# Side-chain changes in a nanobody directed at an ArnR1-like protein

The target was an ArnR1-like winged helix-turn-helix domain-containing protein from a Candidatus Bathyarchaeota archaeon.

Target sequence: MGDAIGAILRLLEDGEWHDINEILAVTRLSREGLLKVLKFLESFGFIVISSENGCVMLREEVRELLLRIQRRAGCSTGC

Starting nanobody, numbered sequentially along the chain: QVQLQESGGGLVQAGGSLRLSCVASGRTAGLDDMVWFRQAPGKERKFVAAIEDGRTSYAESVKGRFTISRDNAKNTVHLQMNSLKPEDTAVYYCHSEDDDTGEHYWGKGTQVTVSS

Co-folded model of the target and the binder:
């Protein structure tokens, strides 16, 4: 479960919409399992789900937070 | 119990076209989605296009150039690739998940090489 959540968040870090079937293939979850994880992430405010278009995106404020964490953790020769 | 087989790859010059096919055989009743991915040498596998119940979606890098379609009677999905660029060079894989069993199926892949 944690591996699947991490994989989803990593996929969504580009700030773009991603097809639910793309996410299904990447995570190797059953469709039922994926929908449960996505509903969980939506209920906690991590993602936006477009049911009409069958796609998912990371909420902007969450994406900005994740990018700040990466900068602190991933600082390299340029700092 | 399901086998996916890609075909239609090859060598083509930039600006050219190819049409890929993915044929599903075996126990296909639960296969409602079909997804194309591609993998360039040394890179991770990337989403290209998906079709589910007539709904289609595309990676931004291929929108307007690639078209995914399905032959309902033949359990076959096609990827029409136009205006090909060298960056489209990759092994192209098709994928489906059996909605009844949750099992994931991948084809063996077909090589597309676009020369400039």

All structures and binding outcomes described here were predicted computationally, and none was measured.

## 1. Candidate R55→Y

With R55→Y, predicted binding deteriorated relative to the parent, here the starting design. In the binder's CDR2, R55 had formed a salt bridge with target D19 and lain against the loop residue N53, hydrogen bonding to its backbone. Tyrosine only grazed target E52, suggesting that a neutral ring could not replace the long, charged side chain. The change was discarded.

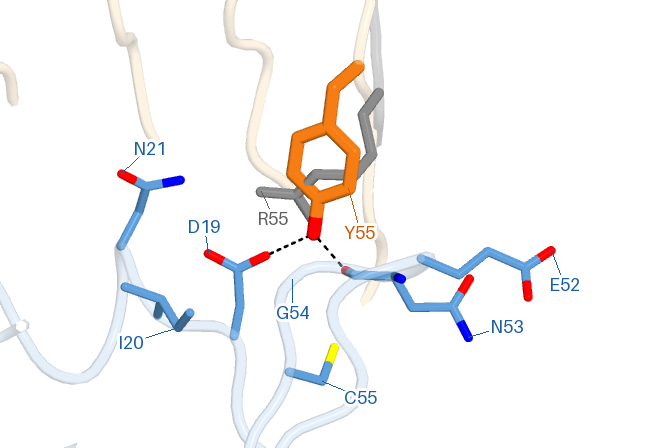
R55→Y (old side chain gray, new orange) with target residues in blue, including D19, E52 and N53. The close-ups each come from a single predicted structure, whose polar contacts are dashed; only those that persist from model to model count as bonds in the text.

## 2. Candidate D32→N

Once D32→N was introduced, the binder was predicted to hold the target more tightly. Neither aspartate nor asparagine at this CDR1 position made lasting contact with the target, so the contacts did not explain the benefit of removing the charge. This candidate became the parent.

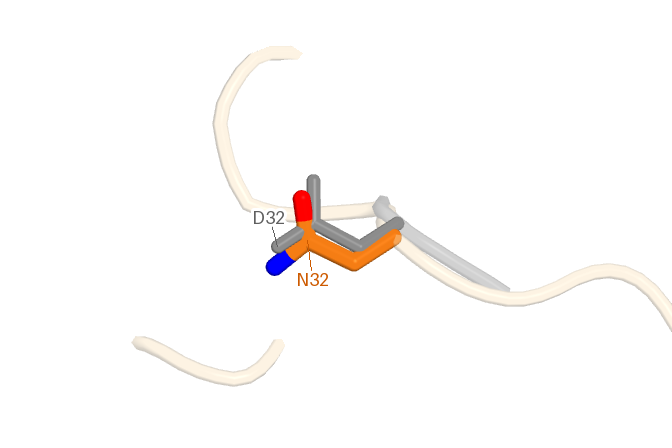
D32→N, with no target residue near enough to be drawn.

## 3. Candidate D33→T + D99→G

The model indicated that D33→T + D99→G weakened the interface. Binder D33 in CDR1 and D99 in CDR3 had both formed salt bridges with R31, on a target helix. T33 still touched target N21 and hydrogen bonded to R31, while G99 made no stable contact. Binder V35 and F37 also lost touch with target N21 and E22, respectively. Lost charge pairing was a plausible cause, though the two changes could not be judged separately. Neither was kept.

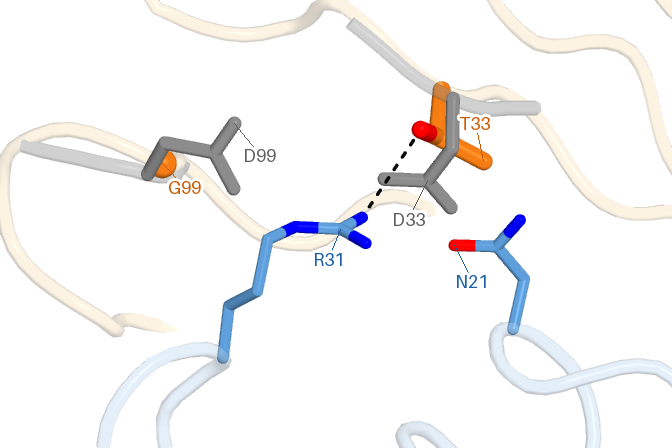
D33→T + D99→G beside target N21 and R31.

## 4. Candidate R55→L

Relative to the parent, R55→L caused a large deterioration in predicted binding. No reliable placement of the binder emerged. Leucine is shorter than arginine and wholly nonpolar, so it presumably could not reproduce the polar contacts with target D19 and the N53 backbone. R55 was retained.

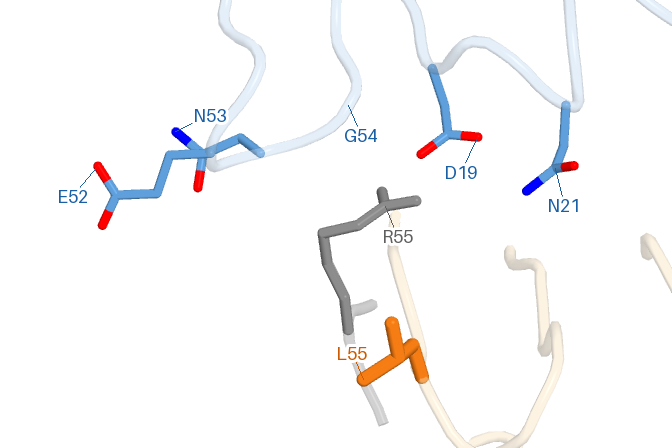
R55→L near target D19, E52, N53 and G54.

## 5. Candidate D99→L

Carrying D99→L, the binder was expected to bind much more loosely. Leucine still rested against target R31, as aspartate had, but the salt bridge was gone, and the binder's framework residue F47 lost contact with target D19. Proximity to the arginine apparently did not substitute for an opposite charge, and D99 stayed.

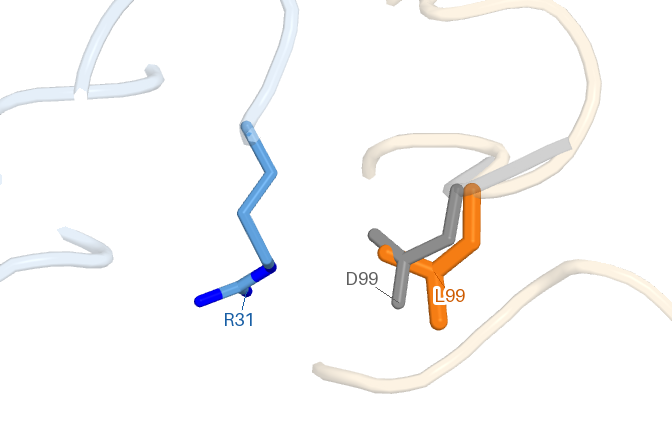
D99→L next to target R31.

## 6. Candidate E52→H

In the model, E52→H strengthened the interface. The binder's CDR2 glutamate had hydrogen bonded to target N21 and formed a salt bridge with R31, whereas histidine lay against both residues. Binder R55 also gave up its salt bridge with target D19 and moved its backbone hydrogen bond from target N53 to target E52.

A gain despite lost salt bridges suggested that these were not all equally valuable. With binder D33 and D99 already serving R31, a ring may have fitted better than another carboxylate. The parent now carried D32→N + E52→H.

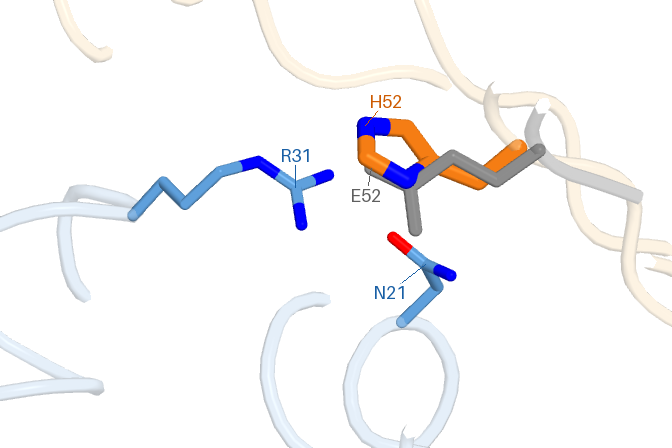
E52→H beside target N21 and R31.

## 7. Candidate S57→A + G102→L

For S57→A + G102→L, predicted binding fell far below that of the parent, and the complex could not be modelled with confidence. Binder S57 in CDR2 had touched and hydrogen bonded to target D19, while G102 in CDR3 had only brushed target S30. Alanine removed the hydroxyl and leucine added nonpolar bulk beside a polar loop residue. Either could have been responsible, and both were dropped.

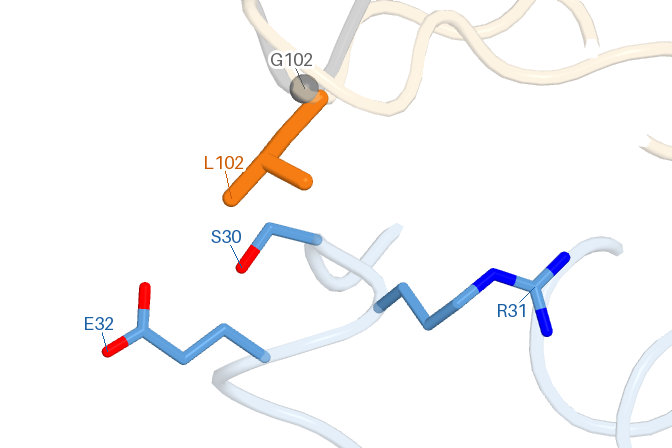
G102→L laid onto the parent's pose, near target S30, R31 and E32.

## 8. Candidate A50→T + G102→F

With A50→T + G102→F in place, the binder was predicted to bind far more loosely. Binder A50 in CDR2 had sat at the fringe of target D19 and N21, and G102 at the fringe of S30. The variant had no dependable pose. Both changes enlarged small residues, so crowding was possible, but it could not be assigned to either position. The parent was unchanged.

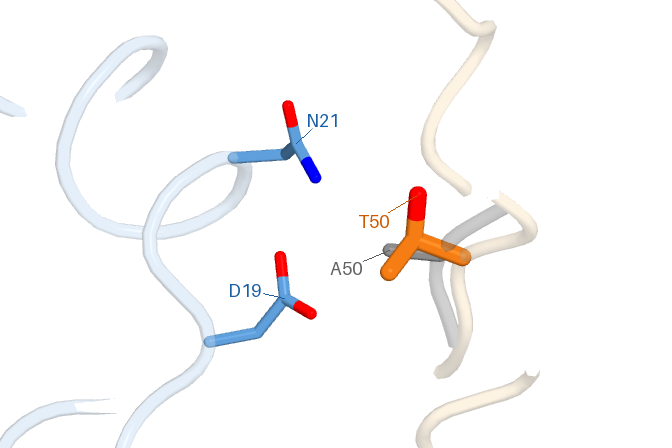
A50→T laid onto the parent's pose, near target D19 and N21.

## 9. Candidate D33→G

According to the model, D33→G weakened the interface. Removing this CDR1 side chain eliminated both its contact with target N21 and its salt bridge with R31. Binder H52 gained a hydrogen bond to R31, which apparently did not make up for the missing aspartate. The change was not adopted.

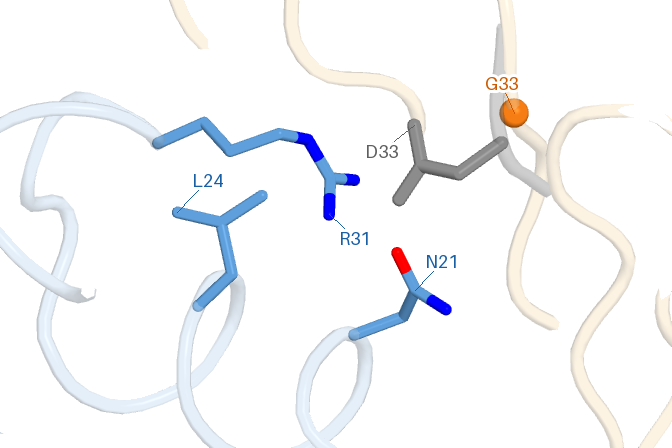
D33→G with target N21, L24 and R31.

## 10. Candidate R55→W

Predicted binding declined with R55→W. In this parent, binder R55 lay against target N53 and hydrogen bonded to the backbone of target E52. Tryptophan made no persistent contact, although binder D99 gained a close contact with target R31. Since the salt bridge to D19 was already absent, arginine's advantage probably included a flexible, polar reach to this target loop. R55 again remained.

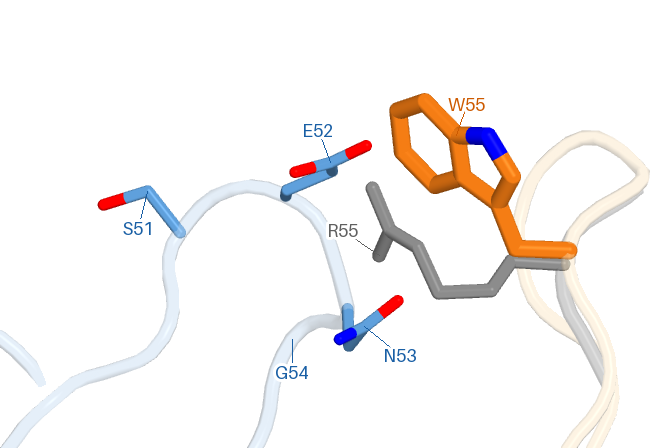
R55→W beside target S51, E52, N53 and G54.

## 11. Candidate H104→Y

After H104→Y, the binder was expected to grip the target far more loosely. H104 in CDR3 had nestled against target L24 and R28 and hydrogen bonded to the backbone of the loop residues R28 and L29. The variant could not be placed reliably. Tyrosine is also aromatic, but is longer and lacks the ring nitrogens, so it probably could not match that geometry. Histidine was kept.

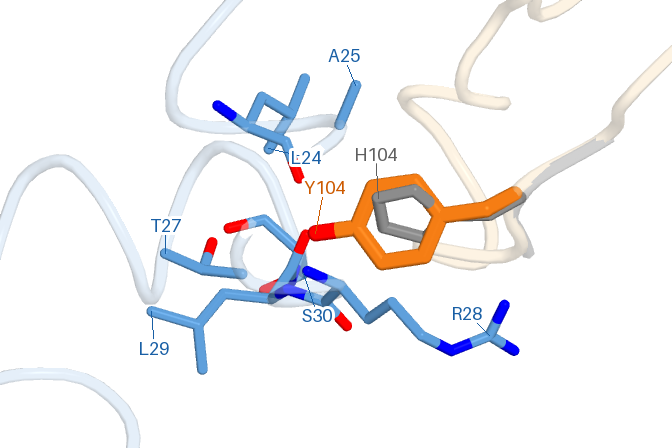
H104→Y laid onto the parent's pose, near target L24, R28 and L29.

## 12. Candidate D99→I

The model suggested that D99→I greatly weakened the interface. Isoleucine could not form the salt bridge that binder D99 had made with target R31, and no credible pose was found. Together with the leucine result, this implied that the position needed a charge partner for arginine rather than hydrophobic surface. The change was rejected.

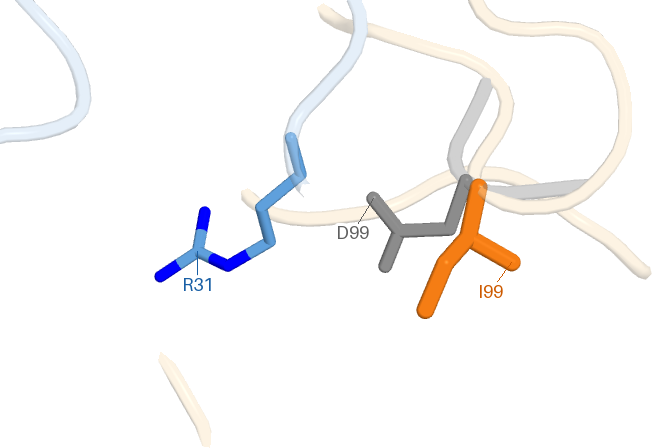
D99→I near target R31.

## 13. Candidate D33→N

Compared with the parent, D33→N lowered predicted binding. Binder D33 had rested against target N21 and formed a salt bridge with R31, whereas asparagine only skimmed N21, L24 and R31. Because the two side chains are almost the same shape, this comparison pointed most directly to the value of the negative charge. D33 was retained.

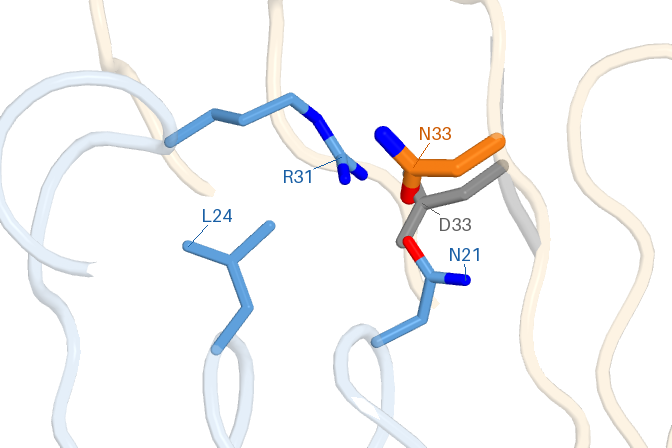
D33→N among target N21, L24 and R31.

## 14. Candidate V35→H

Once V35→H was made, the binder was predicted to attach much more weakly. V35 in CDR1 had sat against N21 on a target helix, and with histidine the model settled on no trustworthy arrangement. A larger, polar ring may not have fitted the space occupied by the compact valine. The parent stood.

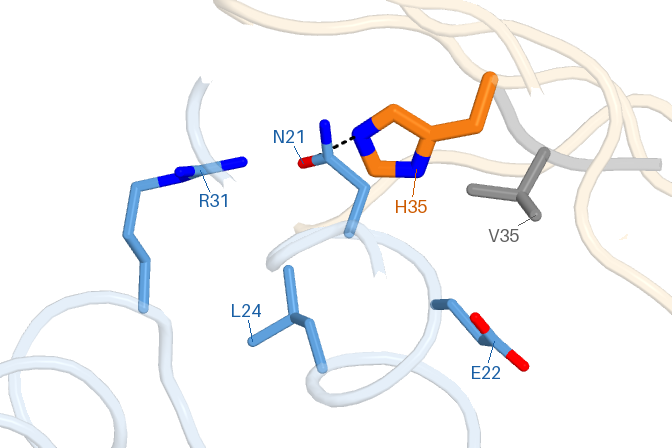
V35→H near target N21, E22, L24 and R31.

## 15. Candidate D33→T

In the model, D33→T on its own weakened the interface severely. Threonine kept the contact with target N21 and replaced the R31 salt bridge with a hydrogen bond, while binder H52 also gained a hydrogen bond to R31. These bonds seemingly could not replace the charge pair. The contacts did not explain why the loss was larger than for glycine, or for candidate 3 on its earlier parent. The change was discarded.

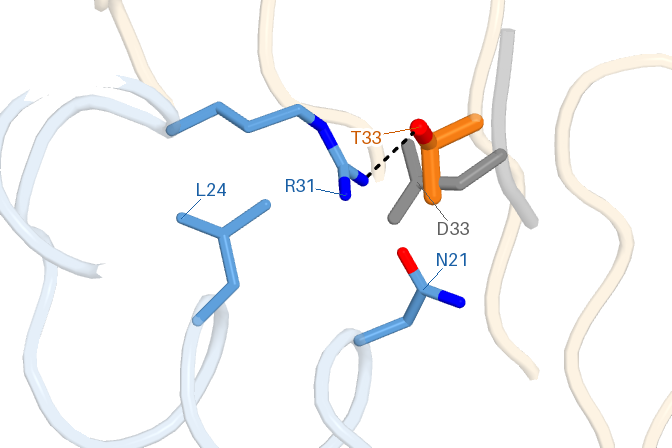
D33→T with target N21, L24 and R31.

## 16. Candidate D33→P

Predicted binding deteriorated sharply with D33→P. Proline still touched target N21 but offered no salt bridge to R31, and binder H52 lost its contact with that arginine as well. Besides removing the charge, proline may have constrained the CDR1 backbone unfavorably. It was not carried forward.

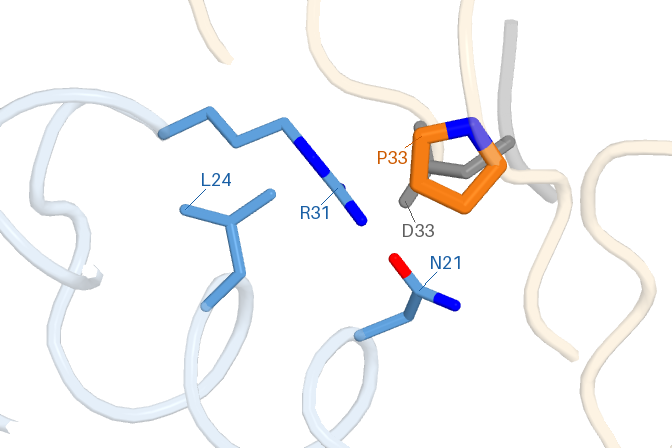
D33→P beside target N21, L24 and R31.

## 17. Candidate D33→W

Bearing D33→W, the binder was expected to bind far less tightly. A bulky neutral ring replaced the small acid that had met target N21 and R31, and the pose became uncertain. Crowding may have contributed, but the feature shared by every replacement at binder position 33 was loss of the negative charge. Aspartate stayed.

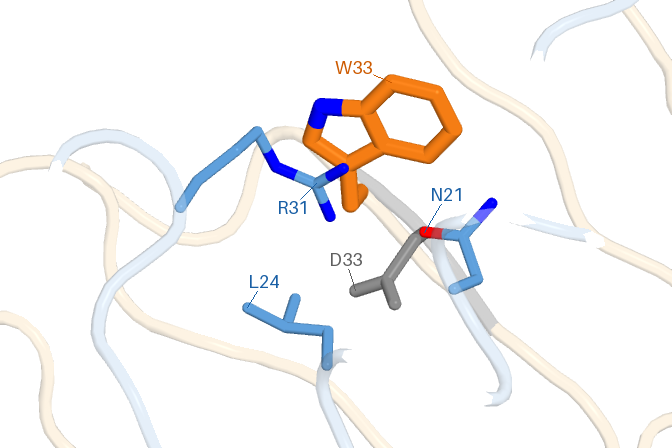
D33→W near target N21, L24 and R31.

## 18. Candidate E97→W

The model indicated that E97→W substantially weakened the interface. E97 in CDR3 had lain against target L24 and hydrogen bonded to the backbone of R31. No convincing complex was obtained with tryptophan. Although it might have suited a leucine neighbor, it lacked the carboxylate that accepted the hydrogen bond and was probably too large. E97 was kept.

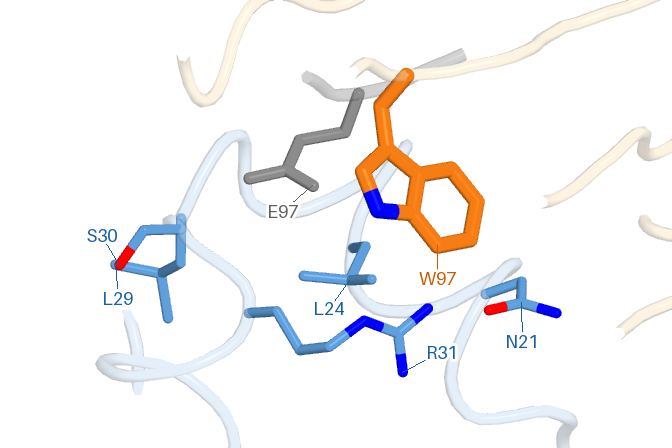
E97→W near target L24, S30 and R31.

## 19. Candidate S57→N + G102→D

Relative to the parent, S57→N + G102→D improved predicted binding. In CDR2, N57 preserved serine's contact and hydrogen bond with target D19 and added a hydrogen bond to the backbone of target N53. In CDR3, D102 settled against target S30, which glycine had scarcely reached.

Elsewhere, binder A50 closed against target D19, and binder E97 exchanged its backbone hydrogen bond with R31 for a salt bridge. Binder H52 lost contact with R31, and the framework residue E60 approached the like-charged target E16. Modest polar side chains plausibly suited both target loops, but neither change could be credited alone. Both were adopted.

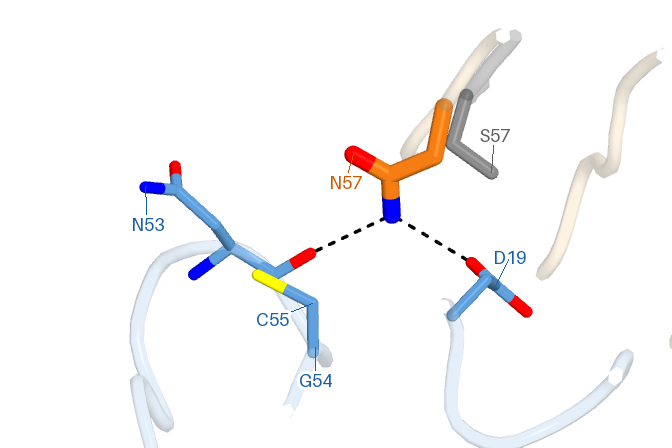
S57→N beside target D19, N53 and G54.

## The best design and what the target favors

The best design was candidate 19, which carried D32→N + E52→H + S57→N + G102→D. Its interface was modelled with confidence, and its predicted binding was far better than that of the starting nanobody.

Best design: QVQLQESGGGLVQAGGSLRLSCVASGRTAGLNDMVWFRQAPGKERKFVAAIHDGRTNYAESVKGRFTISRDNAKNTVHLQMNSLKPEDTAVYYCHSEDDDTDEHYWGKGTQVTVSS

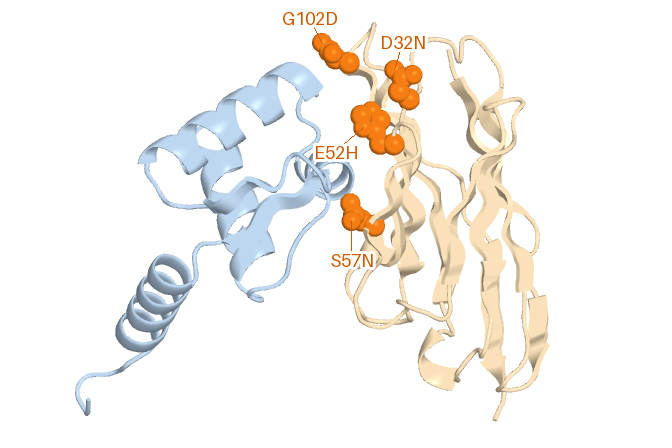
The whole final complex, with the target in pale blue, the binder in pale orange and side chains that differ from the start as orange spheres.

The predictions favored acidic side chains around target R31, supplied by binder D33, E97 and D99. Binder position 52 did better with histidine than with a further acid, and sat against target N21 together with the compact V35. Binder F37, F47, H95 and W106 provided ring surfaces against the helical target residues E22, A25 and V26, although these positions were never varied.

At the target's loops, the predictions favored polar groups of suitable reach: binder H104 for the R28 and L29 backbone, and R55 beside N53 and G54. Binder N57, linking target D19 and N53, and D102, against S30, were favored as a pair. Asparagine was preferred to aspartate at binder position 32, for no evident interfacial reason.

The changes to avoid, on these predictions, were neutralizing binder D33 or D99, replacing R55 with leucine or the aromatic residues tried, and introducing larger rings at positions 35, 97 or 104. Bulky hydrophobic residues at binder position 102 were also suspect, but were tested only alongside other changes.